# Mutating a minibinder against a DUF3572 domain-containing protein from Paracoccaceae

Target sequence: MAPRRDSSLTLSEAETVALQALDYIAGTDDLLHVFVNATGIEAARLPGAAQDPEFLAAVLDFVLMDDAWVLGCAEAAGIVPEAVPRARAALPGGTLPNWT

Starting binder: SEEERREFRRRLRRSFREFLRRYGRIRPKYRDAYEEFAEEVLEAIERGELNEESFRELLEKLEDDIERLVIAISIIVILLRNVREFREFLRRQ

The structures and binding effects described here were all inferred by computation, not observed in experiments.

## Leu69Met and Leu80Gln

The first variant changed two leucines in binder helix 4: Leu69, which lay against target Ala43 and Leu46, and Leu80, which met target Leu19, Ala50 and Gln51. Predicted affinity increased greatly, and this variant became the incumbent.

Met69 spread over target Leu32, Val36, Glu42 and Ala43, while Gln80 kept only Leu19. In binder helix 3, Glu52 gained target Ala44, and Phe55 gained both Ala43 and Ala44. Flexible methionine plausibly suited this largely nonpolar patch, although the mutations were never separated. The gain came despite the loss of salt bridges from binder Arg22 and Arg27 to target Asp23 and Asp29.

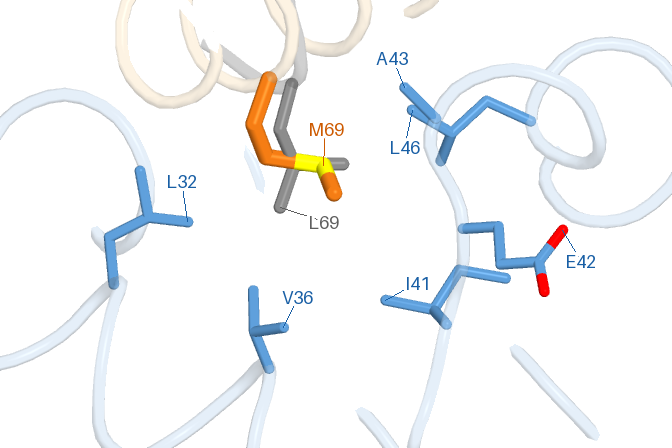
Leu69Met near target Leu32, Val36, Ile41, Glu42, Ala43 and Leu46, with the old side chain gray, the new one orange and the target blue. Throughout, dashed lines are the polar contacts of just the one model drawn; some don't hold up in repeat predictions, and the text doesn't count them.

## Ile26Arg, Val70Gly and Val83Lys

Binder Ile26, in helix 1, and Val83, in helix 4, had no lasting contact with the target, while Val70 grazed target Ala26 and Leu32. Predicted affinity decreased sharply.

Arg26 formed a salt bridge with target Asp29 and a hydrogen bond to the Gly27 backbone. Gly70 only brushed Leu32, and Lys83 stayed free. Binder Glu52 and Phe55, however, lost their hold on target Ala43 and Ala44, which may have outweighed the new polar contacts.

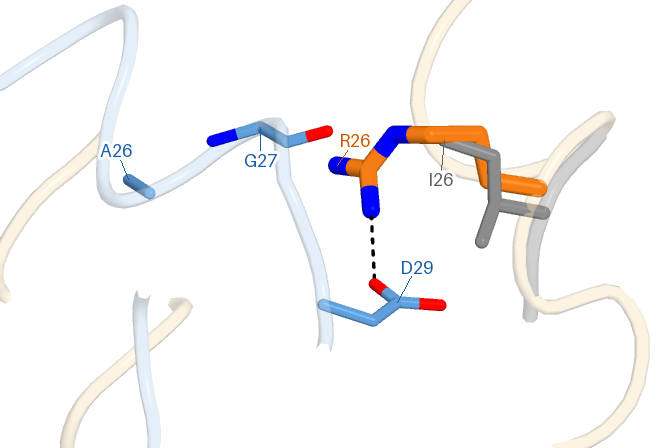
Ile26Arg near target Ala26, Gly27 and Asp29, with the old binder superimposed on the new pose.

## Glu52His, Ser74His and Arg81His

Binder Glu52 rested on target Ala44, close to the like charge of Glu42. In helix 4, Ser74 grazed target Asp23 and Arg81 lay against Leu19. The three histidines brought a large decrease in predicted affinity.

His52 moved to target Pro47 and His74 hydrogen-bonded to Asp23, but His81 merely skimmed Thr16. Binder Phe55 lost target Ala43 and Ala44, and Leu59 lost Ala44. Removing a possible repulsion apparently did not compensate for weaker packing.

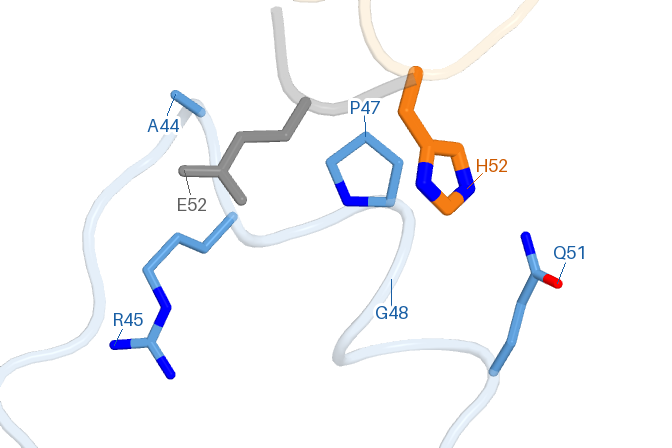
Glu52His beside target Ala44, Arg45, Pro47, Gly48 and Gln51.

## Ile26Arg, Val70Gly and Arg84Ile

The mutations at binder Ile26, clear of the target, and Val70, just touching it, returned alongside one at Arg84. This helix 4 arginine formed a salt bridge with target Glu15 and leaned on Leu19. Predicted affinity increased, making this the new incumbent.

Ile84 settled against target Ser12 and Glu15, and binder Glu88 gained a hydrogen bond to Ser12. Gly70 again brushed target Leu32, but this time Arg26 stayed unengaged and helix 3 kept its contacts. A compact side chain at 84 may have let this end of helix 4 sit closer, though the earlier combination also differed in carrying Lys83.

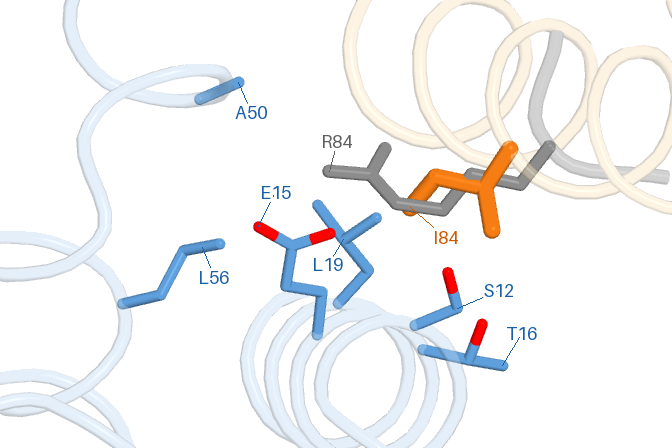
Arg84Ile among target Ser12, Glu15, Thr16, Leu19, Ala50 and Leu56.

## Glu52Asp and Arg81Glu

In the incumbent, binder Glu52 touched target Ala44 and Arg45, and Arg81 lay across target Leu19 and Gln20. Predicted affinity decreased steeply.

No reliable pose emerged, so the new contacts could not be read. Aspartate has less reach than glutamate, and reversing the charge at 81 could be unfavorable near an acidic target helix, but both explanations remain conjecture.

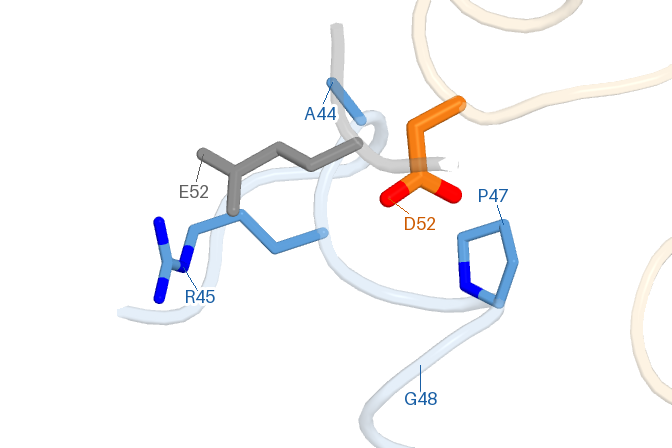
Glu52Asp with target Ala44, Arg45, Pro47 and Gly48.

## Glu52Tyr, Val77Trp and Arg81Asn

The same two binder positions changed together with Val77, which sat in helix 4 against target Leu19 and Leu22. The result was a large decrease in predicted affinity.

Again the binder could not be placed with confidence. Tryptophan may have been too bulky for the space valine filled, but the other mutations could equally have been responsible.

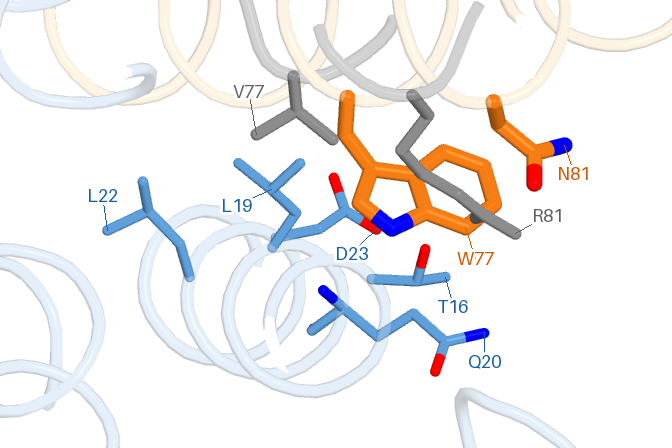
Val77Trp and Arg81Asn with target Thr16, Leu19, Gln20, Leu22 and Asp23.

## Arg13Lys, Phe19Gly and Val83Lys

Binder Arg13 and Phe19, in helix 1, and Val83, in helix 4, all lacked persistent target contacts. Predicted affinity increased, and the variant took over as incumbent, carrying all three mutations forward.

Lys13 and Gly19 remained off the interface, and Lys83 only grazed target Gln51. Binder Glu52 lost its packing against target Arg45, though the pair was salt-bridged, and Ile84 loosened from target Glu15. These contacts do not explain the gain. They accompanied a mutation, Val83Lys, that had fared differently in other company.

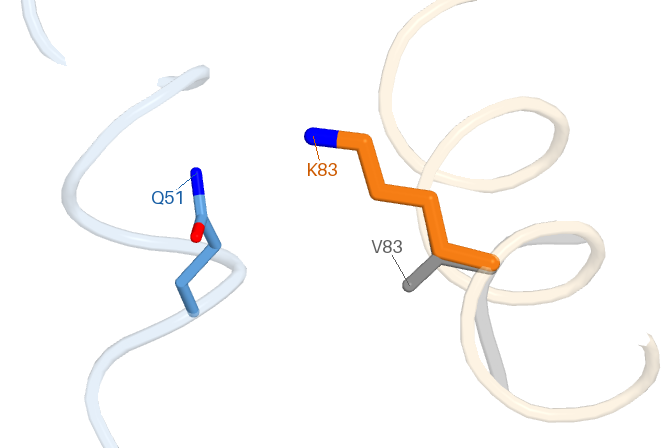
Val83Lys next to target Gln51.

## Tyr23Phe and Arg81Leu

Binder Tyr23, in helix 1, had no regular target partner, whereas Arg81 still covered target Leu19 and Gln20. Predicted affinity decreased.

Phe23 made no contact either, and Leu81 retained target Leu19 while trading Gln20 for Thr16. Arginine offers a long aliphatic stem with a polar tip, which may suit this partly polar surface better than leucine does.

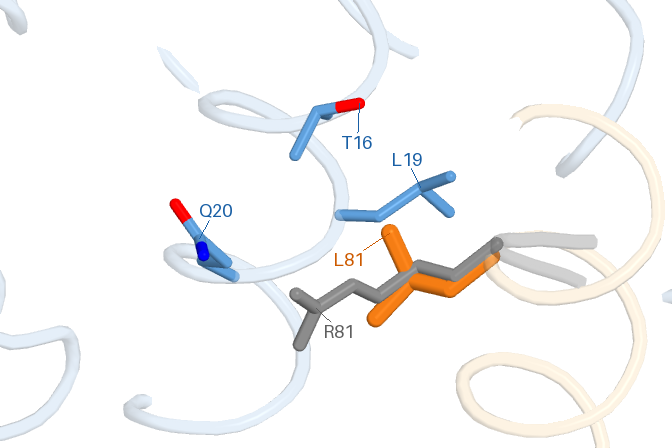
Arg81Leu facing target Thr16, Leu19 and Gln20.

## Tyr23Phe, Glu63Phe and Arg81Leu

This variant repeated that pair and added a mutation at binder Glu63, a loop residue before helix 4 with no stable target contact. Here the decrease in predicted affinity relative to the incumbent was large.

Leu81 again met target Thr16 and Leu19, and neither phenylalanine engaged. Binder Arg26 gained a salt bridge to target Asp23, but Glu52 and Phe55 came away from target Ala43 and Ala44. As the only difference from the preceding variant, Glu63Phe appeared to add its own cost, perhaps by altering the loop that positions helix 3.

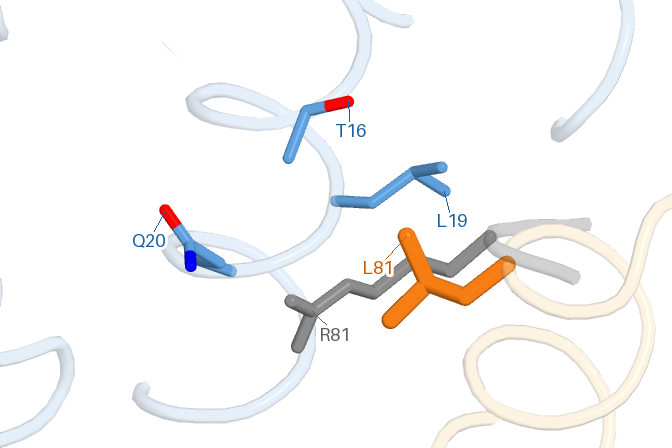
Arg81Leu and target Thr16, Leu19 and Gln20 in the variant also carrying Glu63Phe.

## Ile73Met, Ser74Asn and Glu88Arg

Along binder helix 4, Ile73 nestled against target Leu22, Ala26 and Leu46, Ser74 skimmed Asp23, and Glu88 hydrogen-bonded to Ser12. Predicted affinity decreased substantially.

Met73 reached further, adding target Ile25, Leu32 and Phe35. Asn74 hydrogen-bonded to target Asp23, and binder Arg26 to target Thr28. Yet Arg88 lost the Ser12 bond, and Glu52 and Phe55 again left the target's Ala43–Ala44 patch. A fuller pocket may have come at the expense of the fit on either side.

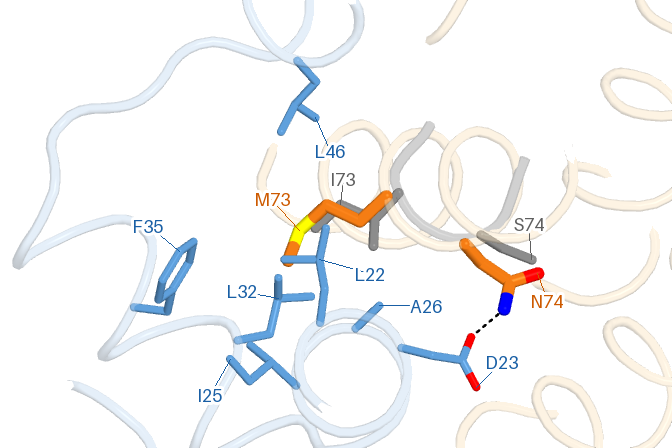
Ile73Met and Ser74Asn among target Leu22, Asp23, Ile25, Ala26, Leu32, Phe35 and Leu46.

## Arg14Val and Glu63Phe

Neither binder Arg14, in helix 1, nor the loop residue Glu63 held on to the target. Mutating both decreased predicted affinity by a wide margin.

Val14 stayed away, but this time Phe63 reached target Ala43 and Leu46, and binder Arg27 met target Gly27. Glu52 and Phe55 lost their contacts with the alanine patch. The new ring may have competed with helix 3, although that helix had also slipped when Phe63 touched nothing.

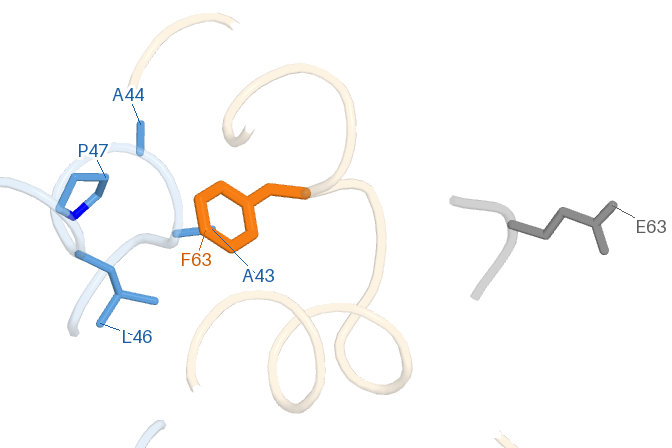
Glu63Phe near target Ala43, Ala44, Leu46 and Pro47, with the old binder overlaid on the new pose.

## Arg14Val and Tyr23Phe

This variant paired the mutations at binder Arg14 and Tyr23, both outside the interface. Predicted affinity was essentially unchanged, and the incumbent stayed.

Neither new side chain engaged the target. Their joint neutrality pointed to Arg81Leu and Glu63Phe as the likelier causes of the decreases they had accompanied.

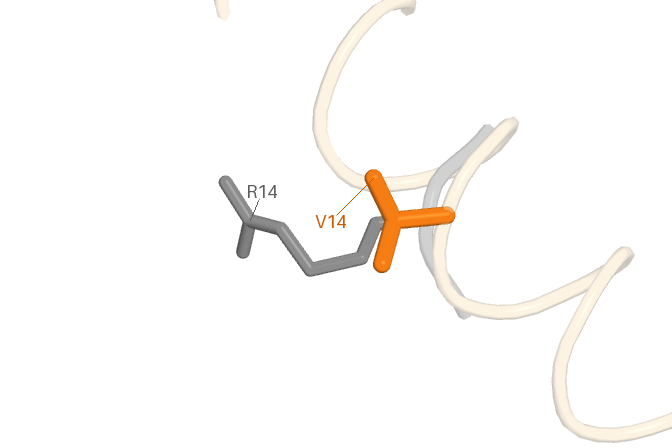
Arg14Val, with no target residue near enough to be drawn.

## Ile73Phe and Ile84Val

Binder Ile73 contacted target Leu22, Ala26 and Leu46, while Ile84 by now only lightly touched Ser12, Glu15, Thr16 and Leu19. A decrease in predicted affinity followed.

Phe73 added target Leu32, Phe35, Val36 and Ile41, whereas the shorter Val84 lost touch. Binder Arg22, Tyr23 and Arg27 gained target Asp23, Ala26 and Gly27, respectively, but Glu52 and Phe55 left the alanine patch. As with methionine, a larger residue at 73 may have tilted the binder away from its helix 3 contacts.

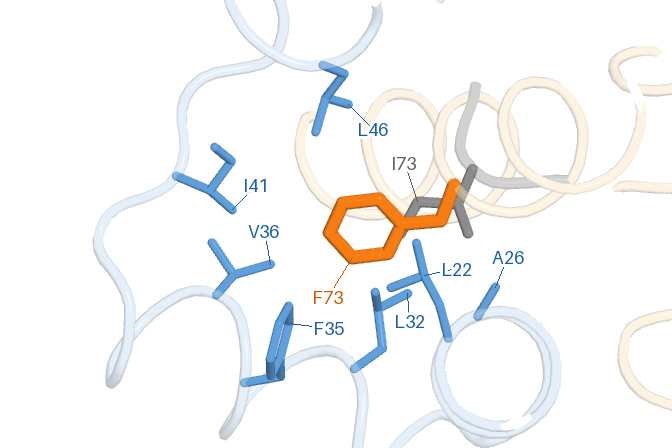
Ile73Phe among target Leu22, Ala26, Leu32, Phe35, Val36, Ile41 and Leu46.

## Phe16Leu, Tyr23Phe and Glu63Phe

Binder Phe16, in helix 1, was mutated with Tyr23 and Glu63, none of which bore on the target. Predicted affinity decreased markedly.

The replacements were also unengaged. Binder Lys83 gained a hydrogen bond to target Gln51, and Leu59 lost target Ala44. Such small changes hardly explain the drop, but every variant carrying Phe63 had now fared much worse, suggesting an indirect effect through the loop.

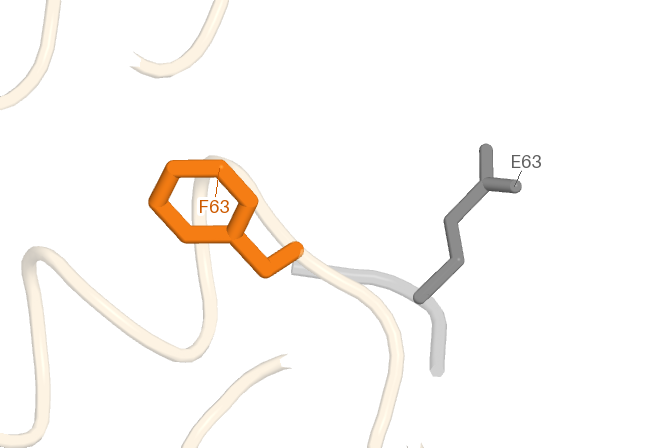
Glu63Phe, with no target residue within drawing range.

## Glu52Lys and Phe55Tyr

In binder helix 3, Glu52 touched target Ala44 and formed a salt bridge with Arg45, while Phe55 covered Ala43, Ala44 and Pro47. Predicted affinity decreased with this pair.

Lys52 disengaged, and Tyr55 only brushed target Pro47. Binder Arg22 and Arg26 found target Asp23 and Tyr24, but Gln80, Arg81 and Arg87 lost target Gln51, Gln20 and Glu15, respectively. Lysine would be expected to repel target Arg45, and tyrosine's hydroxyl may have suited the nonpolar patch poorly.

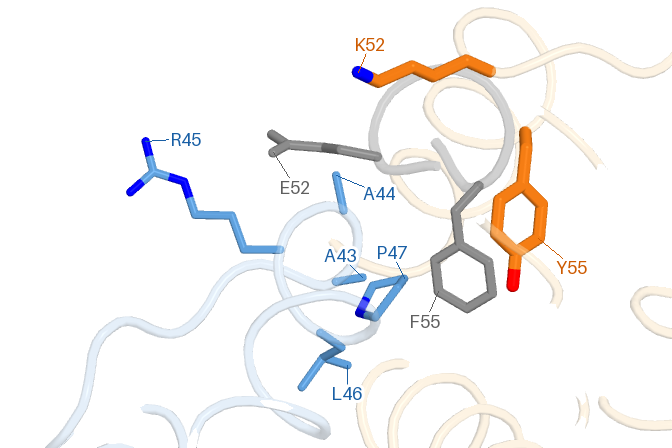
Phe55Tyr and Glu52Lys beside target Ala43, Ala44, Arg45, Leu46 and Pro47.

## Glu52Asp, Ala72Val and Arg87Trp

Binder Glu52, paired with target Arg45, was shortened and two helix 4 residues were replaced: Ala72, which grazed target Ala43 and Leu46, and Arg87, salt-bridged to target Glu15. Predicted affinity decreased.

Val72 pressed against target Leu46, Trp87 met Pro47 and Gln51, and binder helix 1 gained polar contacts. However, Asp52 no longer reached the target, Phe55 left the alanine patch, and Glu88 lost target Ser12. The added packing probably could not offset these losses and the broken salt bridges. Keeping the charge at 52 without the length did not preserve its contact.

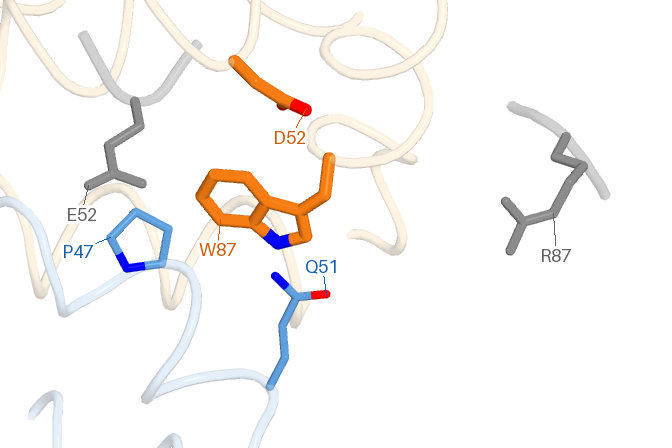
Arg87Trp and Glu52Asp with target Pro47 and Gln51, the old binder superimposed on the new pose.

## The final design and what the target wants

The best design was the incumbent established by Arg13Lys, Phe19Gly and Val83Lys, which also carried Leu69Met, Leu80Gln, Ile26Arg, Val70Gly and Arg84Ile. Its predicted affinity was far above that of the start, and its interface was modelled with confidence.

Final sequence: SEEERREFRRRLKRSFREGLRRYGRRRPKYRDAYEEFAEEVLEAIERGELNEESFRELLEKLEDDIERMGIAISIIVILQRNKIEFREFLRRQ

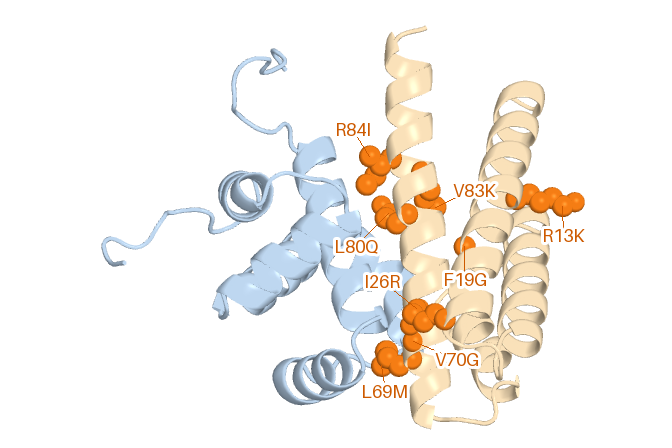
The final complex, with the target pale blue, the binder pale orange and side chains that differ from the start as orange spheres.

The predictions favored a nonpolar stripe along binder helix 4: flexible Met69 against target Leu32, Val36 and Ile41, with medium-sized, branched Ile73, Ile76 and Val77 over Leu19, Leu22, Ala26, Leu46 and Pro47. Beside it, binder Phe55, Arg56 and Leu59 in helix 3 covered target Ala43 and Ala44. Losing part of that cover was the most frequent companion of a decrease.

At the rim, the predictions favored long polar side chains. Binder Gln80 and Arg81 lay over target Leu19, while Glu52, Arg87, Glu88 and Arg27 paired with target Arg45, Glu15, Ser12 and Asp29, respectively. Position 84 accommodated a compact isoleucine.

The predictions argued against phenylalanine at binder position 63, extra bulk at 73 or 77, and replacing Glu52 or Arg81, although these changes were always tested in combination. They also disfavored gaining polar contacts from helix 1 at the cost of helix 3 packing.